# Designing a nanobody against YoeB

The target is the endoribonuclease YoeB, the RNA-cutting toxin of a bacterial toxin–antitoxin pair. The site spans its N-terminal loop and strand and an adjoining helical surface, where arginines and lysines lie among hydrophobic side chains.

Target sequence: MKQSNWQVKMVRSARGDLKKVRQSYLRDTFSEILATLKTNPFEETQSFEKLTPPAAGKYSRRLNGQHRVVYKVDKAKQIVTILSLSAWPHYK

Starting nanobody (VHH): EVQLVESGGGLVQAGGSLRLSCAASGRTESLLEMGWFRQAPGKERTFVARIDLLLGKTYYADSVKGRFTISRDNAKNTVYLQMNSLKPEDTAIYYCAATKTFSNTNYFDYWGQGTQVTVSS

In silico complex, binder last:
């Protein structure tokens, strides 16, 4: 499959987490992750990881050694929903 | 419901500058991007610029890079388009747009009524 177009949404709590990212050196890294999610949320970069349990359909990508972007993917609708951008294991 | 109101259009000489504003009101807390499109007489609406409301990253059509700058006022849910070195081919109705999603397409959920920009030679 060539380039795909995914719609990326954010839950309300993740938008609060993003305020903290905007106030840190992690902003550029988040922008790179967002570009990846819009194109291919399964790209094996940025320490891509499928989270346990596999049936939950949740994934993560590394912002730095302590922070990850956690998201879920609806393949049928091509929608990515960002659930958390805060400190690992801050994700819930 | 989100409402977008453009202002700042008008008549300007070639080589001149103009600043457009777009104020968003209503349920704006879920907006993720805002941008500008334009439609010249007899032509399709085309992308001009967009800005990520969370991170401030900007994107431009090739035809305006280096001449136009999109920016925002976080406190007012307002975006601006600073247009410099204007040319007659920039003459168009300029529309503000907003969306609740990030994507690689130019799909936007909400649109303003437009403001006329006319650049005379």
């Amino acid at each position: 499959m060539k380039q795909s177009n995914w719609q990326v949404k954010m839950v309300r709590s993740a938008r609060g987490d993003l305020k903290k990212v905007r106030q840190s050196y992690l902003r550029d890294t988040f922008s790179e992750i967002l570009a990846t999610l819009k194109t291919n949320p399964f790209e094996e970069t940025q320490s891509f990881e499928k989270l346990t349990p596999p049936a939950a359909g949740k994934y993560s990508r590394r912002l730095n050694g302590q922070h990850r972007v956690v998201y879920k993917v609806d393949k049928a609708k091509q929608i990515v929903t960002i659930l958390s951008l805060s400190a690992w294991p801050h994700y819930k | 419901e989100v409402q977008l109101v453009e202002s700042g259009g008008g008549l300007v000489q070639a080589g001149g500058s103009l600043r457009l504003s777009c104020a968003a009101s209503g349920r704006t807390e879920s907006l993720l991007e805002m941008g500008w499109f334009r439609q010249a007489p007899g032509k399709e609406r085309t992308f001009v610029a967009r800005i990520d409301l969370l991170l401030g990253k900007t994107y431009y059509a090739d035809s305006v890079k280096g001449r136009f700058t999109i920016s925002r006022d976080n406190a007012k849910n307002t975006v601006y388009l600073q247009m410099n070195s204007l040319k007659p081919e920039d003459t168009a109705i300029y529309y503000c747009a907003a969306t609740k999603t990030f994507s690689n397409t130019n799909y936007f959920d909400y649109w303003g009524q437009g403001t006329q920009v006319t650049v005379s030679s």

All structures and outcomes here come from computer modelling, and none has been checked by experiment. Residues are numbered sequentially along each chain, not by an antibody scheme. Every substitution is in the binder, and each variant is built from and compared with the current lead, initially the starting design.

## The CDR loops across the site

Variant 1. What follows from Ser30 to Asp, Leu55 to Glu and Thr101 to Gly? Ser30 has a backbone hydrogen bond with target Arg15, Leu55 lies against target Arg27, Phe30 and Ser31, and Thr101 meets target Lys9.

Prediction: The variant scores below the starting design and cannot be placed reliably on the target. A charge beside target Phe30 or a looser CDR3 could be responsible.

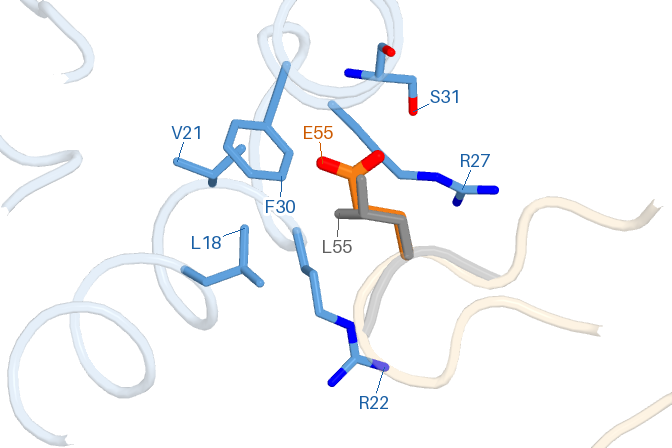
Leu55 to Glu on the earlier design's pose, with the old side chain gray, the new one orange, and target residues including Arg27, Phe30 and Ser31 blue. Only one of the repeated predictions is pictured each time, with dashes for its possible hydrogen bonds; the text goes by what most predictions agree on, which may be fewer bonds.

Variant 2. How do Leu55 to Val and Asn106 to Tyr fare? Leu55 rests on the patch around target Phe30, while Asn106 has no lasting contact.

Prediction: The pair is predicted to be harmful, and no dependable pose emerges. Valine may be too short for the patch, though the tyrosine could also contribute.

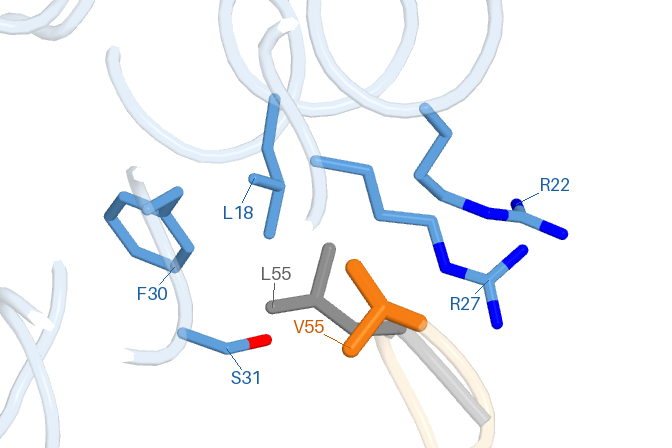
Leu55 to Val on the earlier pose, near target Arg27, Phe30 and Ser31.

Variant 3. What about Phe102 to Ile and Ser103 to Ala in CDR3? Phe102 pairs its backbone with target Val8 and touches target Leu34 and Lys38. Ser103 meets target Gln7.

Prediction: This scores below the starting design, which remains the lead. Its placement is uncertain, but isoleucine may fill the space between strand and helix less well than a ring.

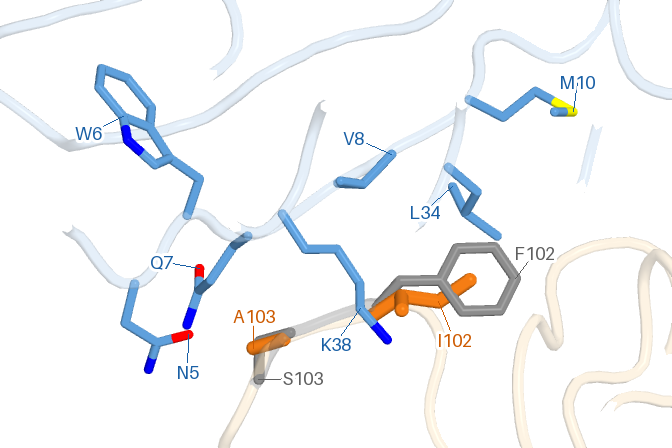
Phe102 to Ile and Ser103 to Ala, with target Gln7, Val8, Leu34 and Lys38.

Variant 4. What happens with Leu54 to Phe, Gly56 to Val and Thr101 to Tyr? Leu54 touches target Leu18 and has a backbone hydrogen bond with target Arg22. Gly56 has no steady partner, and Thr101 meets target Lys9.

Prediction: The variant scores far above the starting design and becomes the current lead. Phe54 keeps both contacts, Val56 grazes target Arg22, and Tyr101 spans target Gln7 and Lys9. The larger side chains probably fill the interface better, outweighing losses such as the bond from binder Asn104 to target Thr39. No single substitution can take the credit.

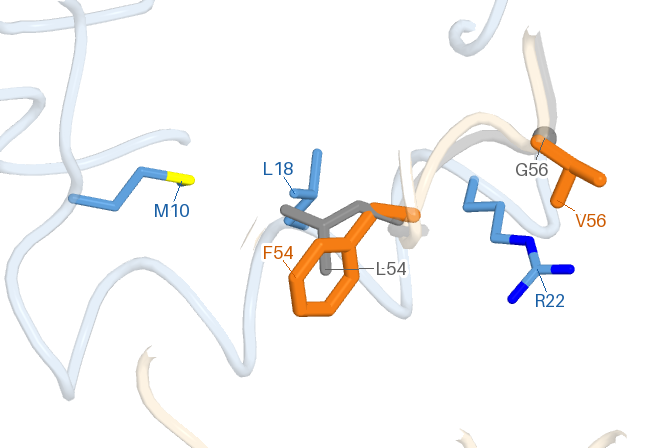
Leu54 to Phe and Gly56 to Val, with target Met10, Leu18 and Arg22.

## The helical arginines

Variant 5. What do Glu29 to Asp, Leu31 to Ile and Val56 to Trp do? Glu29 in CDR1 has a backbone hydrogen bond with target Arg15, Leu31 has no stable contact, and Val56 grazes target Arg22.

Prediction: Together they are predicted to be helpful, and all are carried forward. Asp29 keeps the backbone bond and adds salt bridges to target Arg12 and Arg15, Trp56 lies against target Arg22, and Ile31 still lacks a partner. The shorter acid may position its charge better, and an indole offers arginine a broad face, but their shares are unresolved.

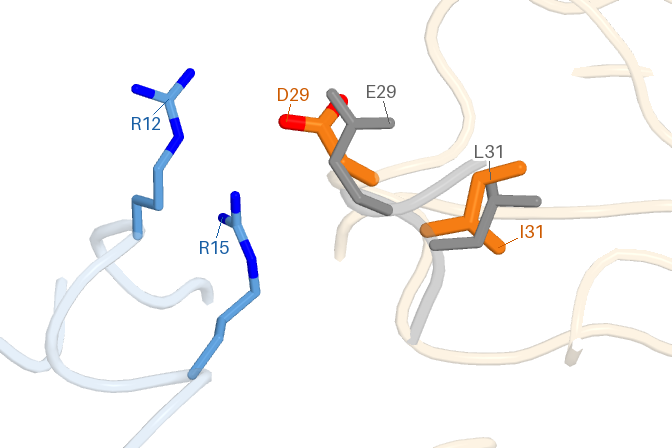
Glu29 to Asp and Leu31 to Ile, with target Arg12 and Arg15.

## CDR3 between strand and helix

Variant 6. How do Thr99 to Arg and Phe102 to Tyr compare with the lead? Thr99 has no steady contact. Phe102 pairs with the backbone of target Val8 and now touches target Val8, Met10 and Leu34.

Prediction: The variant scores far above the current lead and replaces it. Tyr102 keeps the backbone pairing and rests against target Leu34 and Lys38, while binder Asn104 regains its bond to target Thr39. A ring with a polar tip may suit this partly charged spot. Arg99 has no lasting target contact, so the contacts do not explain any part it plays.

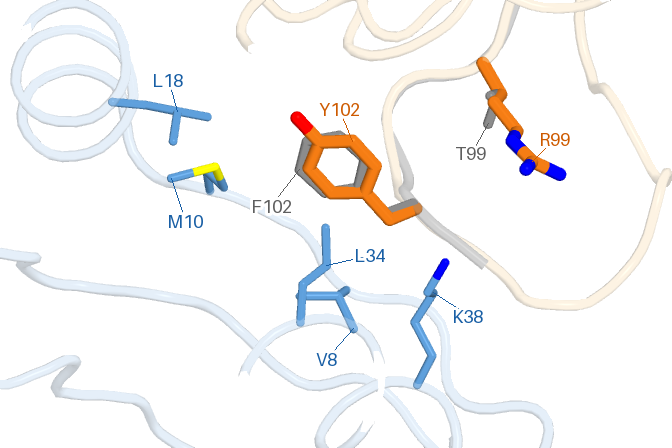
Phe102 to Tyr and Thr99 to Arg, with target Val8, Leu34 and Lys38.

Variant 7. What follows from Ser30 to Arg and Tyr102 to Arg? Ser30 only brushes target Arg15, while Tyr102 sits against target Leu34 and Lys38.

Prediction: The result falls far below the current lead, with no reliable pose. Both new positive charges would face basic target residues, so repulsion and the loss of the ring are plausible causes.

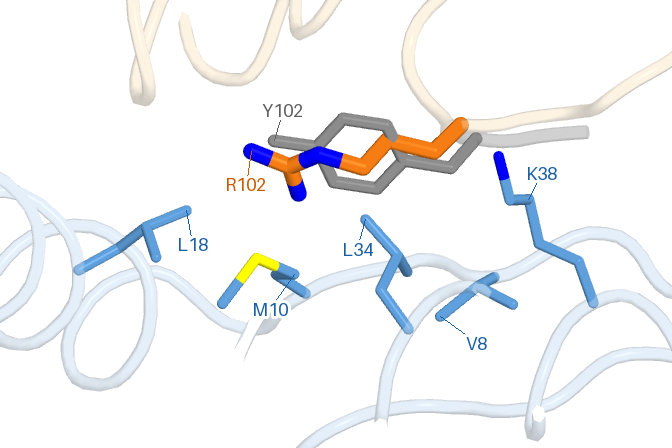
Tyr102 to Arg on the earlier pose, near target Val8, Leu34 and Lys38.

Variant 8. What about Ser30 to Asp and Ser103 to Arg? Ser30 brushes target Arg15, and Ser103 lightly touches target Trp6 and Lys38.

Prediction: The pair is predicted to be harmless, scoring about level with the lead, and is not kept. Asp30 still only brushes target Arg15. Arg103 hydrogen-bonds to target Asn5 and touches target Gln7, but binder Thr105 loses its contact with that asparagine, so gain and loss may cancel.

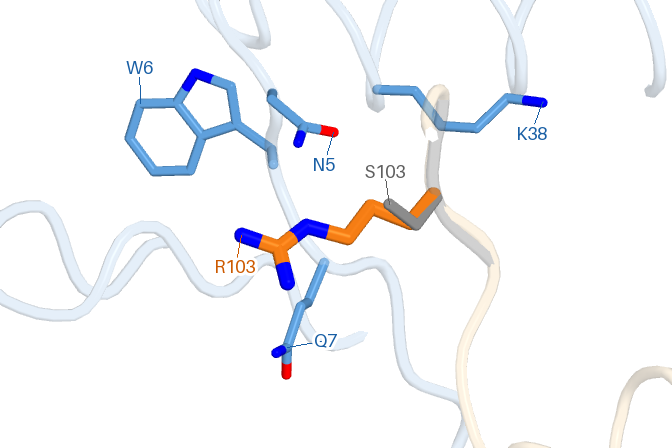
Ser103 to Arg, with target Asn5, Trp6, Gln7 and Lys38.

Variant 9. What happens with Trp56 to Gly and Tyr101 to Ile? The two rings lie against target Arg22 and Gln7, respectively.

Prediction: This is predicted to be very harmful, and the binder's position becomes uncertain. Removing both rings probably costs contact surface, and glycine may also loosen CDR2.

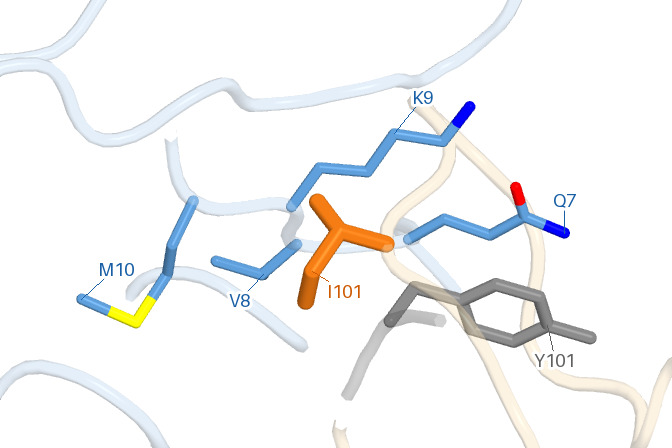
Tyr101 to Ile on the earlier pose, along target Gln7 to Met10.

Variant 10. How do Ser30 to Ile, Tyr102 to Ile and Ser103 to Gly fare? Ser30 skims target Arg15, Tyr102 contacts target Val8, Leu34 and Lys38, and Ser103 skims target Trp6 and Lys38.

Prediction: The variant scores below the current lead. The new residues keep much the same partners, but binder Asp29 loses its salt bridge to target Arg15, and binder Phe54 trades target Arg15 and Lys19 for Met10 and Phe30. This suggests that the nanobody settles in a less favorable position.

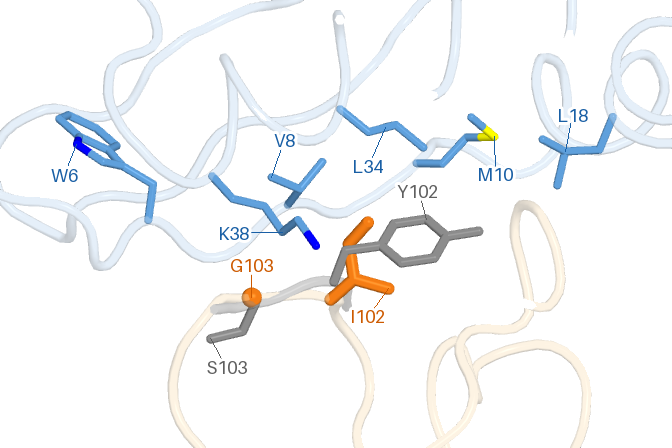
Tyr102 to Ile and Ser103 to Gly, with target Trp6, Val8, Leu34 and Lys38.

## The aromatic contacts and their rim

Variant 11. What do Leu32 to Thr, Lys57 to Arg and Ser103 to Tyr do? Leu32 leans on target Arg15. Lys57 just reaches target Arg27 and Ser31, as Ser103 does target Trp6 and Lys38.

Prediction: They score far below the current lead. Arg57 gains a salt bridge to target Asp28 and a hydrogen bond to target Ser31, and Tyr103 meets target Gln7. However, Arg57 also approaches the like charge of target Arg27, while target Arg15 loses both its contact with binder position 32 and its salt bridge to binder Asp29. These costs appear to outweigh the new bonds.

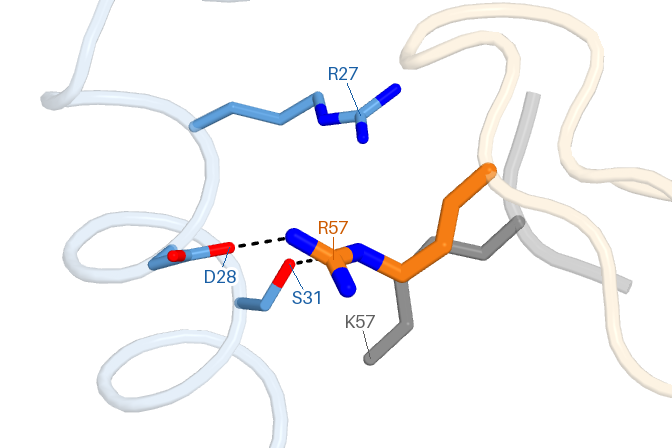
Lys57 to Arg, with target Arg27, Asp28 and Ser31.

Variant 12. What follows from Ile31 to Leu, Tyr101 to Ile and Tyr102 to Phe? Ile31 has no steady partner, Tyr101 touches target Gln7, and Tyr102 touches target Leu34 and Lys38.

Prediction: The set is predicted to be very harmful and yields no trustworthy pose. Leu31 and Phe102 both appear in earlier leads, so suspicion falls on Ile101, shared with variant 9, although losing the hydroxyl at 102 may matter too.

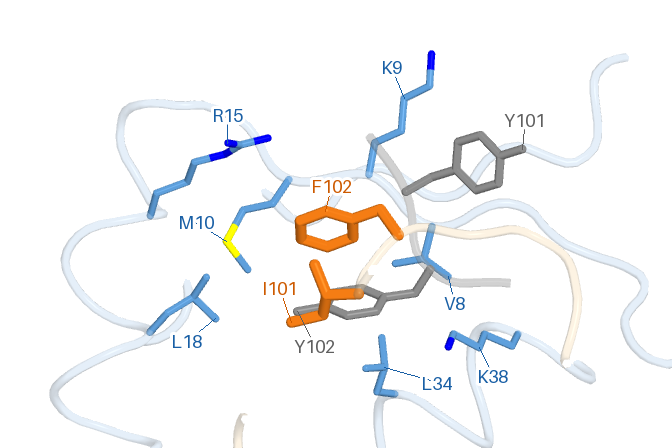
Tyr102 to Phe and Tyr101 to Ile, with target Val8, Lys9, Leu34 and Lys38.

Variant 13. What about Trp56 to Asp and Thr105 to Val? Trp56 covers target Arg22, and Thr105 touches target Asn5.

Prediction: The variant scores about the same as the current lead, which stays. Asp56 grazes target Arg27, Val105 keeps the contact with target Asn5, and binder Ser103 gains a hydrogen bond to that same residue. Tryptophan thus seems replaceable, perhaps because an acid also suits this basic edge.

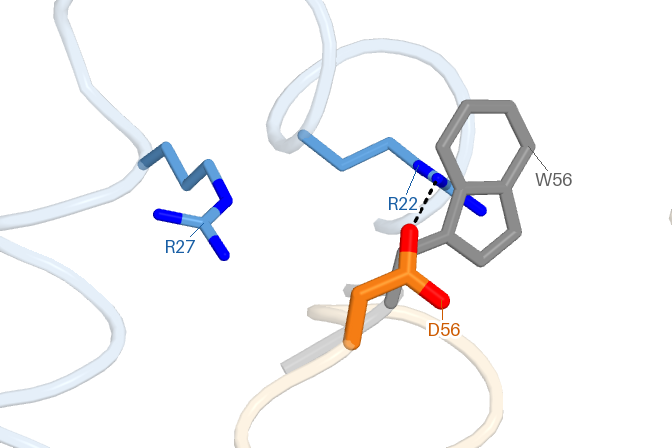
Trp56 to Asp, with target Arg22 and Arg27.

## The target strand and the surface around Arg15

Variant 14. What happens with Asp29 to Asn, Tyr101 to His and Tyr102 to Ile? Asp29 forms a salt bridge with target Arg15, and the tyrosines cover target Gln7, Leu34 and Lys38.

Prediction: The combination scores far below the current lead and has no well-defined placement. Asparagine cannot form a salt bridge, and that loss probably compounds the removal of both tyrosines.

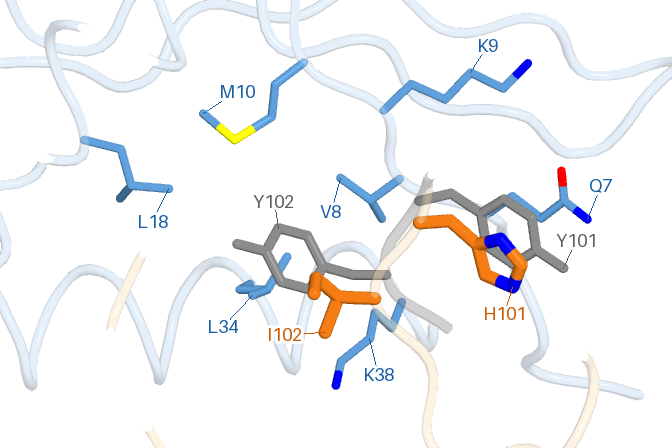
Tyr102 to Ile and Tyr101 to His on the earlier pose, near target Gln7, Val8, Leu34 and Lys38.

Variant 15. How do Asp29 to Ala and Tyr101 to Lys fare? Asp29 pairs with target Arg15, and Tyr101 rests on target Gln7.

Prediction: They are predicted to be very harmful, leaving the pose unresolved. Removing an acid and adding a base near target Lys9 likely makes a poor match for this positive surface.

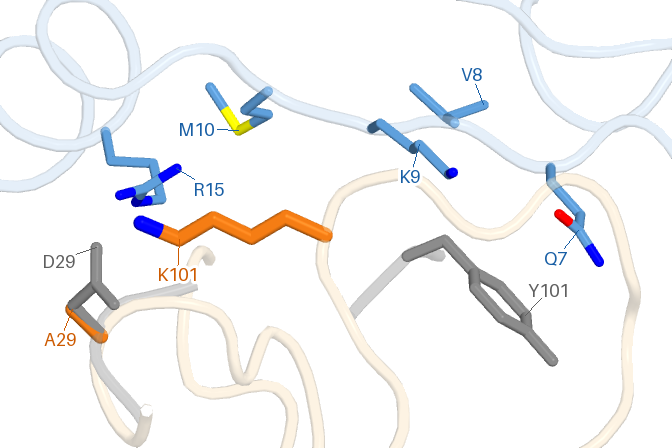
Tyr101 to Lys and Asp29 to Ala on the earlier pose, near target Gln7, Lys9 and Arg15.

Variant 16. What do Tyr101 to His and Thr105 to Tyr do? The existing residues touch target Gln7 and Asn5, respectively.

Prediction: This scores below the current lead. Both contacts persist and binder Leu32 gains one with target Met10, so the contacts do not explain the drop. Histidine may cover the strand less fully, or tyrosine may be too bulky at 105.

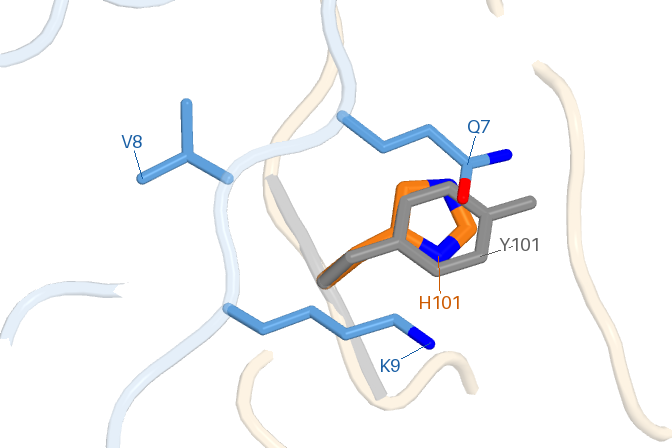
Tyr101 to His, with target Gln7, Val8 and Lys9.

Variant 17. What follows from Leu32 to Ala and Phe54 to Leu? Leu32 leans on target Arg15, and Phe54 lies across target Arg15, Leu18 and Lys19.

Prediction: The variant lands far below the current lead and cannot be positioned with confidence. Shrinking both side chains probably uncovers target Leu18 and the nonpolar stems of its basic neighbors.

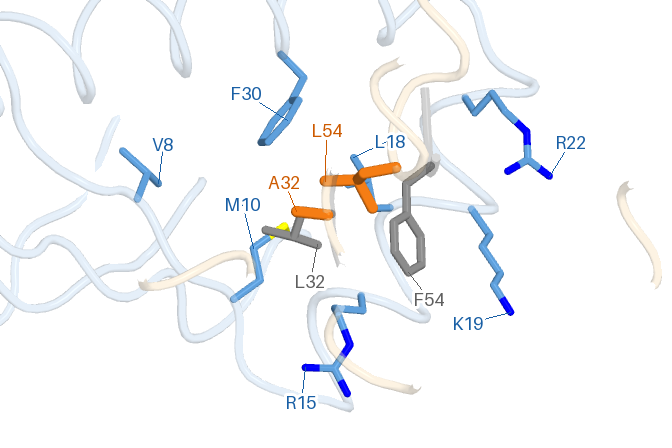
Phe54 to Leu and Leu32 to Ala on the earlier pose, near target Arg15, Leu18 and Lys19.

## The whole interface

The best design is variant 6, which scores far above the start and has a confidently predicted interface. It carries Asp29, Ile31, Phe54, Trp56, Arg99, Tyr101 and Tyr102, accumulated through variants 4, 5 and 6.

Final sequence: EVQLVESGGGLVQAGGSLRLSCAASGRTDSILEMGWFRQAPGKERTFVARIDLFLWKTYYADSVKGRFTISRDNAKNTVYLQMNSLKPEDTAIYYCAARKYYSNTNYFDYWGQGTQVTVSS

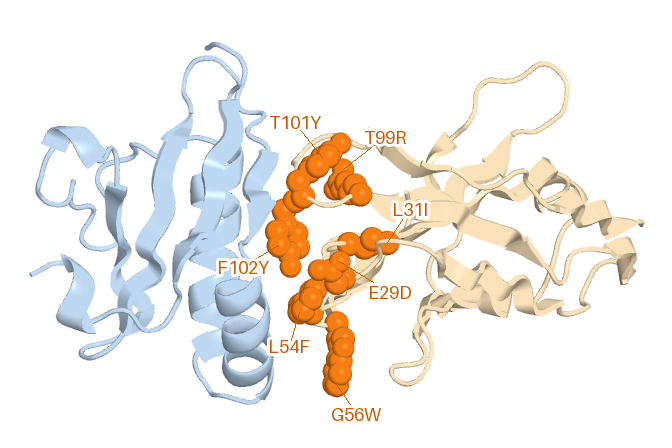
The final complex, with the target pale blue, the binder pale orange, and side chains that differ from the start as orange spheres.

Along the target strand, the predictions favor tyrosines at binder positions 101 and 102. The first covers target Gln7, while the second pairs with the backbone of target Val8 and reaches Leu34 and Lys38 on the target helix. Binder Asn104 adds a hydrogen bond to target Thr39. Every variant that replaces either tyrosine scores lower, though always alongside other substitutions.

On the helical surface, the predictions favor an aspartate at binder position 29 facing target Arg15, an aromatic ring at 54 over target Leu18, and leucines at 32 and 55. Binder positions 30, 56, 103 and 105 appear more tolerant, at least in some combinations. The predictions argue against shrinking the central hydrophobic side chains, removing the acid at 29, or placing positive charge directly against the target's arginines and lysines.